Antibody substitutions against Helicobacter pylori TnpA

Let us begin with the surface this antibody Fv covers on TnpA from Helicobacter pylori. It is largely helical, with loops and a little strand alongside, and it mixes aromatic and aliphatic side chains with polar and positively charged ones. The structures and binding effects we discuss are all computed, and none is measured.

The target sequence is: MRKNHYPLRGYISTNRSKHNLKAHLILVCKYRKKLLQGDLNNFIKSVIDEIATQSHFIIIAMESDIDHLHLMVQYIPRMSISSIIAKIKQITTYRVWRDKRFIPLLQKHFWKEKLFGLMDFCLLYR

Our starting antibody is: VH: QVQLQQSGPRLVRPSQTLSLTCAISGDSVSAGGVAWSWIRQSPSRGLEWLGRTEYNDSWLNDYAVSVKSRITVNPDTSRNQFTLQLNSVTPEDTALYYCARGAYSTGALDIWGQGTLVTVSS VL: QSALTQPASVSGSPGQSITISCTGTSSDVGDLKDLSWYQQHPDKAPKVLLYEVSKRASGVSSRFSGSKSGNTASLTISGLQAEDQADYHCSSIDIDIKWVFGGGTKLTVL

Co-folded model of the target and the binder:
């Protein structure tokens, strides 16, 4: 069974597309708000796991520290790191604002902009 | 009241680039929580979302797989508009093109431009 | 391949109620929690009617209602009026946050 792919994707089930590039991504909460705690932290990590399942990359390690998140990803040469980062930022922003549990917390910190921003920093490429 | 006004040529030759502009009034192209999108409509394919640009601390883009090798959607903050460029067009790209605002708070395309019928023909 | 399936046409008489279905055919559209409905009159742009299955957009008559059961969403128009004659499209957001549309349903008011 392909645990992290849907049948339509088949993406991880093949050995013909080996993941031979690695990058260390550091994603920081906008304004360095200390949001990566409790239910929201668990939720964001679960969303990022889902993104990796749907996409062409593998998460080697994922750790958060209150206001930022470290990702070590393994991916294939035809992918761009910027597209991986964009997907993470777009999907996590959408998902957190659509979950009623987090709306009060997000409105407290981002009340006019309706943003949950993860900012990217220096990347480590192979 | 938010309104979207489209402009651009209505006839494009095969292999050239289709370019359309969507001007925004009543909102900012750099507003958070929105995806400034292009959609096209044809009798054979119906409505088809093509791509978006959005501001989330930086400009982020995403495109439909069917066109992603040929499409670019760009914001223009100085004119408060966004553009569609579709390269290497064929007659199959003949369609009615719409710009629209996608609101992440609702998951809906809640404001649409008036539409531009673009014909790709020699 | 469309991930959302709609009937090609439906018809009804003034005063009656009609229902238009929209069925998800792919896991990429999930349980349709972000399903929207759009009305499109001839030569006009689509106009959002409902979002999140059953929530009405601003200014939309209460004659338009929505529901969902399993992977099928329904738009119901009660008290059918001549101006309801239009095309109706369902739309959802897939797992990659891309908009997907059904094939559209032409409503004829007899």
């Amino acid at each position: 069974m392909r645990k992290n792919h849907y049948p339509l994707r088949g993406y991880i089930s093949t050995n013909r597309s080996k993941h031979n590039l690695k990058a260390h991504l550091i994603l920081v909460c906008k304004y360095r708000k200390k949001l990566l705690q409790g239910d929201l932290n668990n939720f964001i990590k679960s969303v990022i796991d889902e993104i990796a399942t749907q996409s062409h990359f593998i998460i080697i390690a994922m750790e958060s520290d209150i206001d930022h998140l470290h990702l070590m990803v393994q991916y294939i040469p035809r992918m761009s790191i910027s597209s991986i980062i964009a997907k993470i930022k777009q999907i996590t922003t959408y998902r957190v604002w659509r979950d009623k549990r987090f709306i009060p917390l997000l409105q407290k910190h981002f009340w006019k902009e309706k943003l949950f921003g993860l900012m990217d920093f220096c990347l480590l490429y192979r | 009241q938010v309104q979207l006004q489209q402009s651009g040529p209505r006839l494009v030759r095969p292999s050239q680039t289709l370019s359309l502009t969507c001007a925004i009034s009543g909102d900012s192209v750099s507003a958070g929580g929105v995806a400034w999108s292009w959609i096209r409509q044809s009798p054979s394919r119906g409505l088809e979302w093509l791509g978006r640009t959005e501001y989330n601390d930086s400009w982020l883009n995403d495109y439909a797989v069917s066109v992603k090798s040929r499409i670019t959607v760009n914001p223009d903050t100085s004119r408060n508009q966004f553009t569609l460029q579709l390269n290497s067009v064929t007659p199959e790209d003949t369609a009615l093109y719409y710009c629209a605002r996608g609101a992440y708070s609702t998951g809906a395309l809640d404001i649409w431009g008036q539409g531009t019928l673009v014909t790709v023909s020699s | 391949q469309s991930a959302l399936t709609q009937p090609a046409s439906v018809s009804g008489s003034p005063g009656q109620s009609i229902t238009i279905s929209c069925t998800g055919t792919s896991s990429d559209v999930g349980d349709l929690k972000d399903l929207s409905w759009y009305q499109q009159h001839p030569d006009k742009a689509p106009k959002v009617l409902l979002y999140e299955v059953s929530k009405r957009a601003s200014g939309v008559s209460s004659r338009f209602s929505g529901s969902k059961s399993g992977n099928t969403a329904s738009l119901t128009i009660s008290g059918l009026q001549a101006e309801d004659q239009a095309d109706y499209h369902c739309s959802s957001i897939d797992i990659d946050i891309k908009w997907v549309f059904g094939g559209g349903t032409k409503l004829t008011v007899l």

VH is the antibody's heavy variable domain and VL its light one, and numbering runs sequentially along each chain. Each candidate is made from the best design so far and compared with it.

We start with VH E54Q/L60R/Y104F, which is predicted to diminish binding. In the starting design, E54 and L60 of CDR-H2 lie against target Q90, with the leucine also reaching target A86, while Y104 of CDR-H3 meets target Y94. The candidate cannot be placed reliably on the target. Removing an acid and adding an arginine may suit this basic surface poorly, but we cannot single out one substitution.

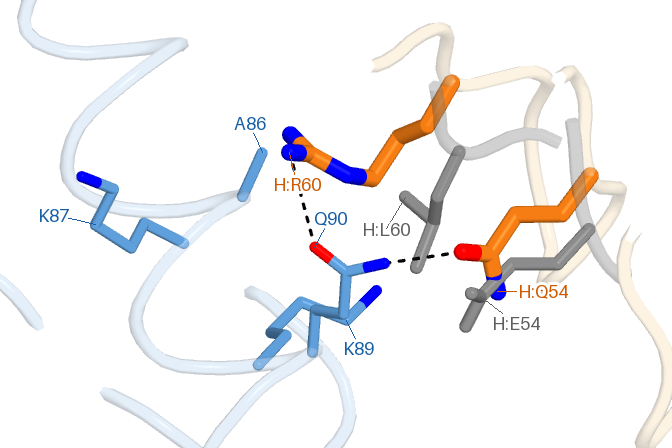
VH L60R and E54Q are shown near target A86, K87, K89 and Q90, with old side chains gray, new ones orange and target residues blue. Each close-up shows one of several predicted models, with close polar atoms joined by dashes; some don't hold up in repeat predictions, and the text doesn't count them.

VL D96S, in CDR-L3, leaves predicted binding about the same. The aspartate's salt bridge to target K87 gives way to a serine hydrogen bond to target Q54, and VL K98 now sits near the like charge of K87. The new bond may offset the poorer electrostatics. We keep the aspartate.

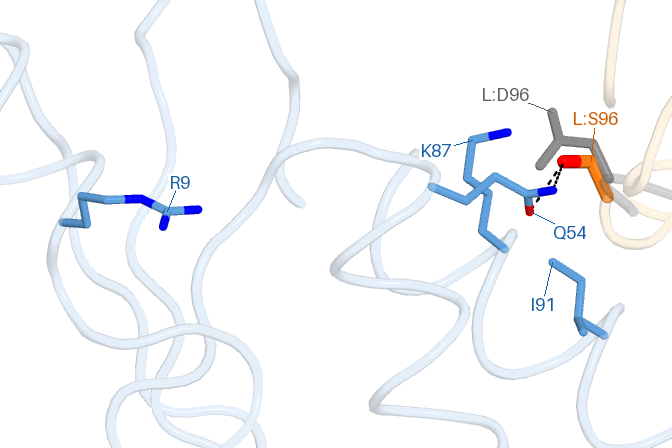
VL D96S is shown with target Q54, K87 and I91.

At the same position, VL D96N also makes little difference to predicted binding. The neutral amide only grazes target S55, K87 and I91, while elsewhere VH D57 gains a salt bridge to target K30. The bridge to K87 seems dispensable here, though nothing favors replacing it.

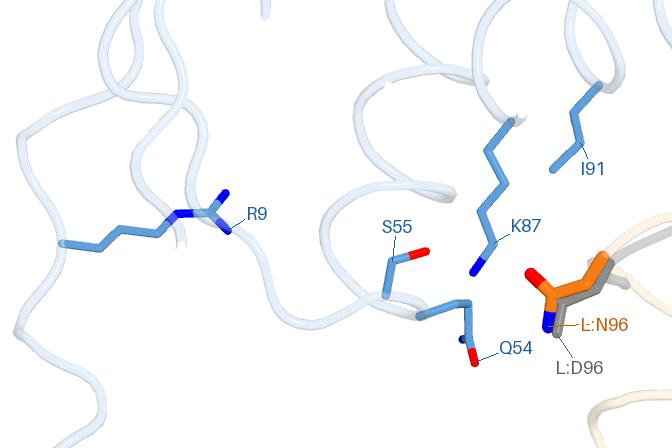
VL D96N appears beside target S55, K87 and I91.

Back in CDR-H2, VH L60T is predicted to diminish binding. Leucine rests against target A86 and Q90, whereas threonine yields no dependable model of the complex. A shorter, more polar side chain plausibly covers that patch less well.

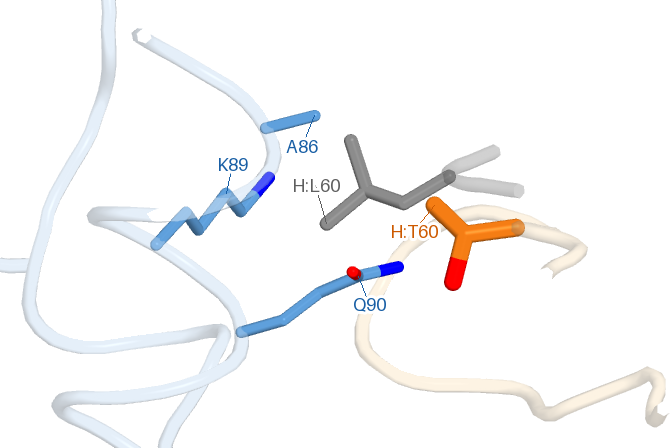
VH L60T is drawn with target A86, K89 and Q90.

With VH G33F/E54F/N56R, binding is again expected to diminish. Beforehand, G33 of CDR-H1 brushes target L115, while in CDR-H2, E54 contacts target Q90 and N56 hydrogen-bonds to target T93. Afterward, the antibody's placement is uncertain. Every replacement is larger, so crowding is a reasonable guess, though we cannot say where.

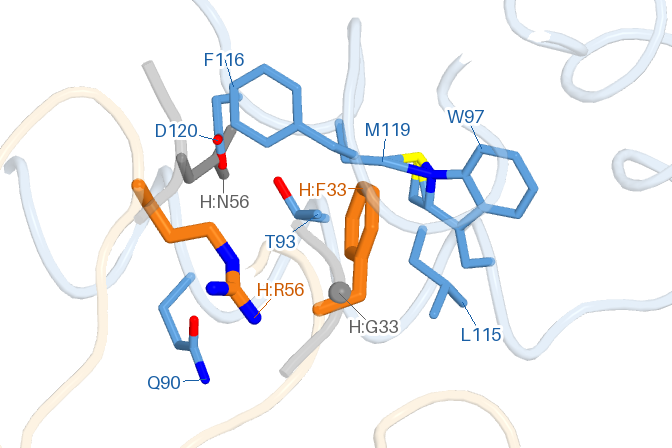
VH N56R and G33F are shown near target Q90, T93 and L115.

VH S105R, in CDR-H3, is predicted to leave binding essentially unchanged. Arginine retains serine's backbone hydrogen bond to target R98 and adds a hydrogen bond to the backbone of target K114. The cost of ordering a long, flexible side chain may cancel that gain, and serine stays.

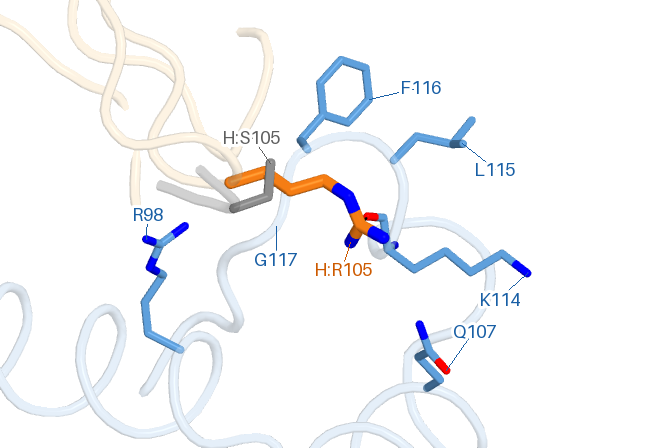
VH S105R appears with target R98 and K114.

Moving to CDR-L1, VL D28Y has no appreciable effect on predicted binding. Neither side chain keeps a consistent contact with the target. The antibody shifts and VH D57 forms a salt bridge with target K30, but the starting design remains the best design so far.

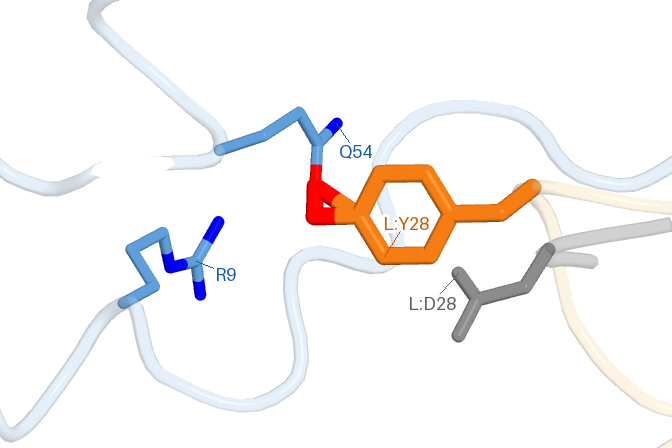
VL D28Y is drawn with target R9 and Q54.

Now consider VH L60Q, which is predicted to diminish binding. Where leucine covers target A86 and Q90, glutamine gives no trustworthy arrangement to inspect. Glutamine has ample length, so its polar tip may be the difficulty.

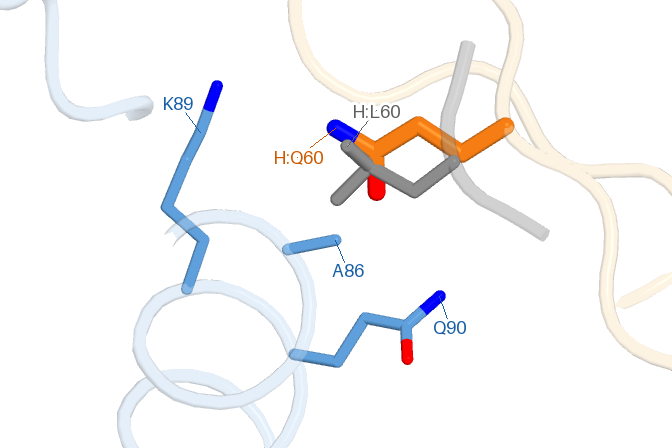
VH L60Q is shown beside target A86, K89 and Q90.

For VH D57S, in CDR-H2, predicted binding holds about level. Aspartate leans against target M119, while serine hydrogen-bonds to target D120. This looks like an even exchange, and it is not carried forward.

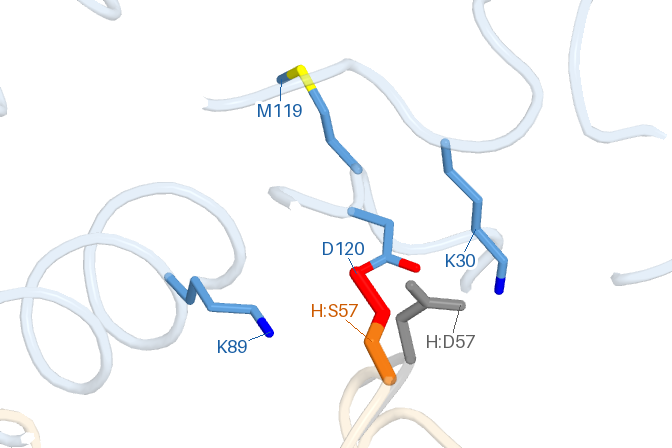
VH D57S appears with target K30, K89, M119 and D120.

VL I93V, in CDR-L3, is predicted to boost binding greatly. Both residues sit against the ring of target Y94, so that contact alone does not explain the gain. The antibody does shift, however. In the resulting model, VH Y104 reaches target T93 and W97 as well as Y94, and VH L60 also meets target K89. Trimming a single carbon may let the whole interface settle more snugly. This becomes the best design so far.

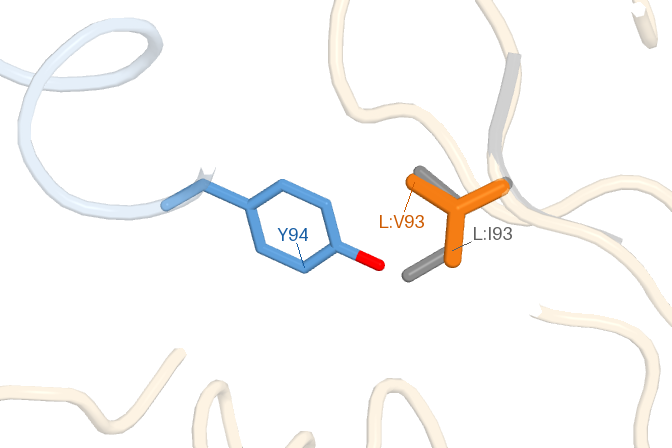
VL I93V is shown with target Y94.

On that background, VH G32V/G107Y with VL I97Y is predicted to diminish binding sharply. G32 of CDR-H1 skims target L118 and D120, G107 of CDR-H3 skims target Y94 and R98, and I97 of CDR-L3 nestles against target I91 and Y94. The candidate has no reliable docked structure. There may be too little room for the added bulk, or the loops may need their flexible glycines.

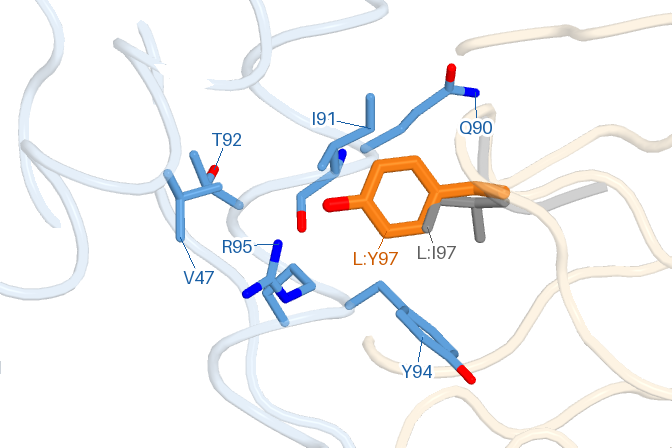
VL I97Y is overlaid on the earlier design's pose, near target Q90, I91, Y94 and R95.

Combining VH L60K/Y104F with VL I97V is also expected to diminish binding severely. It puts a charge on the residue facing target A86, K89 and Q90, removes the hydroxyl from the ring facing T93, Y94 and W97, and shortens the side chain facing I91 and Y94. The new contacts are too uncertain to read. Repulsion between the lysine and target K89 is plausible, but the effects cannot be separated.

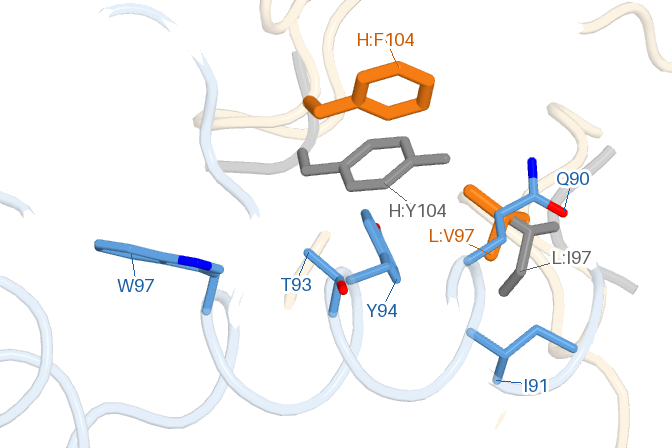
VH Y104F and VL I97V are drawn with target I91, T93, Y94 and W97.

Next, VH N56Q/S105Q with VL W99T is predicted to boost binding. VH Q56 preserves asparagine's backbone hydrogen bond to target K89 and its hydrogen bond to T93, and the longer side chain now also presses against T93. VH Q105 keeps the backbone bond to target R98 but loses serine's contact with W97. At VL 99, in CDR-L3, neither residue steadily engages the target.

Elsewhere, VH E54 gains a hydrogen bond to target Q90, while VH Y104 and VL I95 gain backbone hydrogen bonds to target R98 and R95, respectively. This broader network may account for the result, though no single substitution can claim it. All three enter the best design so far.

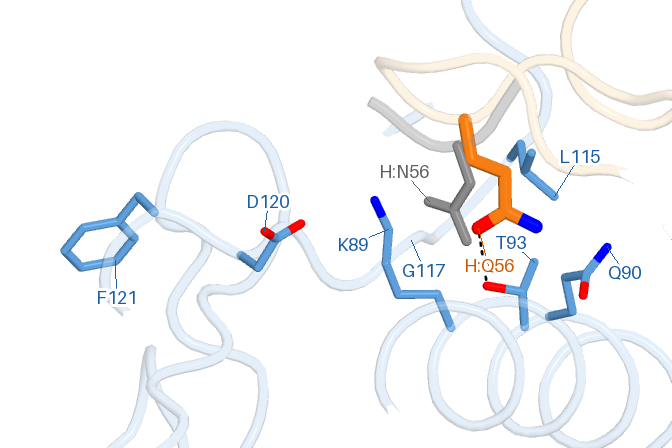
VH N56Q appears beside target K89, Q90 and T93.

When we add VH T106Q and VL E52Y/D96Q, binding is predicted to diminish. In CDR-L2, Y52 still lies against target R98 but lacks glutamate's salt bridge. VL Q96 hydrogen-bonds to the backbone of target Q54 and gives up the bridge to K87. In CDR-H3, position 106 goes from a glancing contact with target R98 to a backbone hydrogen bond, while VH Q105 loses its own such bond and meets target W97. VL I95 also loses its bond to target R95. Since neutral residues are tolerated at VL 96 in the starting design, suspicion leans toward E52Y, but it is never tested alone.

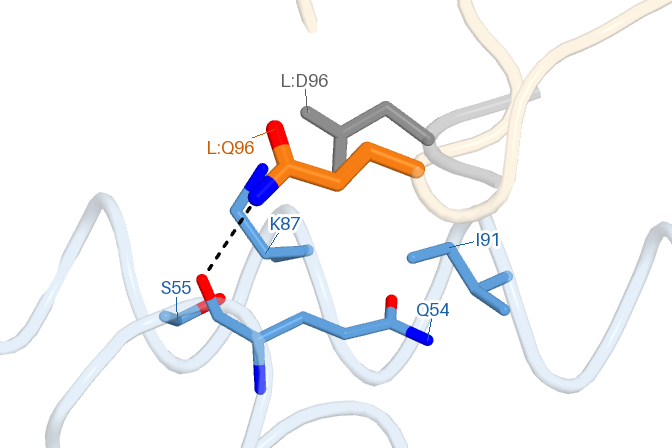
VL D96Q is shown with target Q54, S55, K87 and I91.

In CDR-L1, VL D34F is predicted to diminish binding by a wide margin. Aspartate hydrogen-bonds to target Y94 and forms a salt bridge with target R98. Phenylalanine's side chain can do neither, and the complex is no longer modelled with confidence. A small acid appears well matched to this spot.

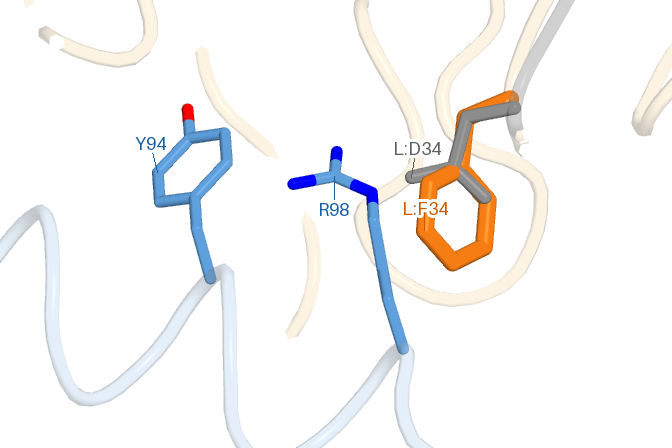
VL D34F is drawn beside target Y94 and R98.

VH L60V is expected to diminish binding markedly. Valine still touches target A86 and Q90 but no longer reaches K89. Meanwhile, VL I95 loses its backbone bond to target R95, and VL I97 its contact with target Q90. Taken with threonine and glutamine, this suggests that the position needs both leucine's reach and its nonpolar character.

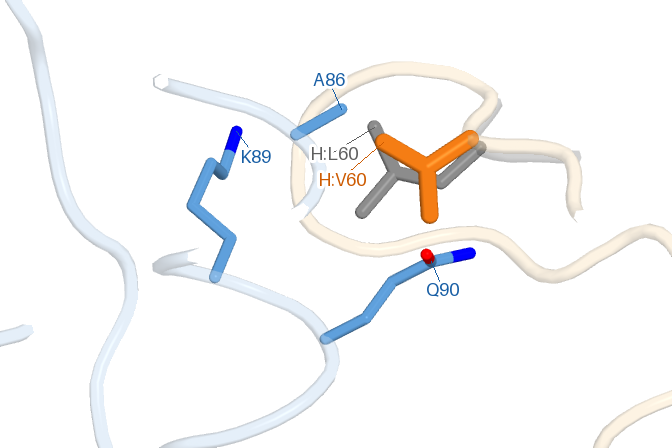
VH L60V appears with target A86, K89 and Q90.

Nearby in CDR-H2, VH Q56L is predicted to boost binding. Glutamine's hydrogen bonds to target K89 and T93 disappear, and leucine lies across K89, Q90 and T93. VH D57 moves its salt bridge from target K30 to K89, which it also rests against, and VH Y104 regains contact with target W97. Polar residues have nonpolar carbons too, and covering them may be worth more here than hydrogen bonds that compete with water. We keep the leucine.

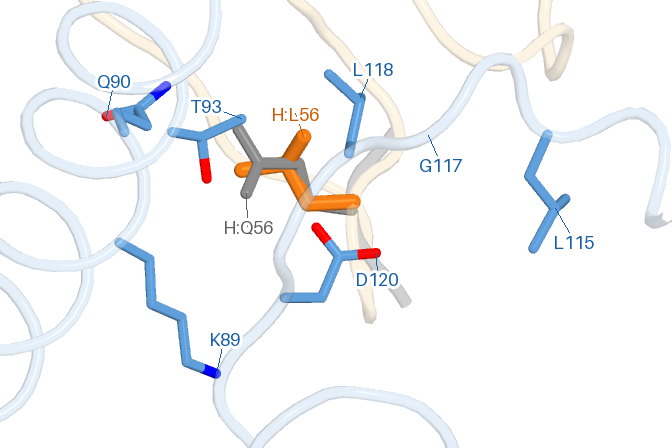
VH Q56L is shown near target K89, Q90 and T93.

The best design overall therefore carries VH N56L/S105Q and VL I93V/W99T, a combination predicted to boost binding greatly over the start.

Its sequence is: VH: QVQLQQSGPRLVRPSQTLSLTCAISGDSVSAGGVAWSWIRQSPSRGLEWLGRTEYLDSWLNDYAVSVKSRITVNPDTSRNQFTLQLNSVTPEDTALYYCARGAYQTGALDIWGQGTLVTVSS VL: QSALTQPASVSGSPGQSITISCTGTSSDVGDLKDLSWYQQHPDKAPKVLLYEVSKRASGVSSRFSGSKSGNTASLTISGLQAEDQADYHCSSVDIDIKTVFGGGTKLTVL

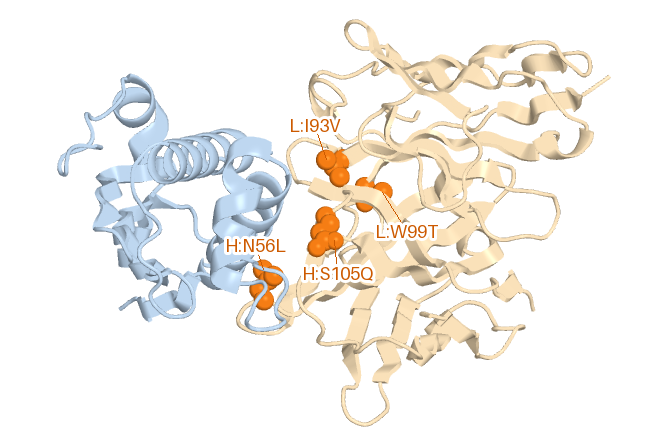
The whole final complex is shown with the target pale blue, the antibody pale orange and the side chains that differ from the start as orange spheres.

So what does this target want from a binder? The predictions favor closely fitted nonpolar side chains along its helical face: leucines at VH 56 and 60 over target A86, K89, Q90 and T93, and the smaller valine at VL 93 against target Y94. VL I97 and VH Y104 complete the cover around Y94, although neither is varied alone.

They also favor keeping the acids at VL 34 and 52 beside target R98, with the clearest evidence for VL D34. The CDR-H3 backbone bonds to that same arginine, and VH E54 bonds to target Q90. VH 57, VH 105 and VL 96 appear more tolerant of polar exchanges, and an extra hydrogen bond does not guarantee a predicted gain. What the predictions discourage is a shorter or polar residue at VH 60, an aromatic ring in place of the acids around target R98, and several bulky additions at once where the loops approach the target.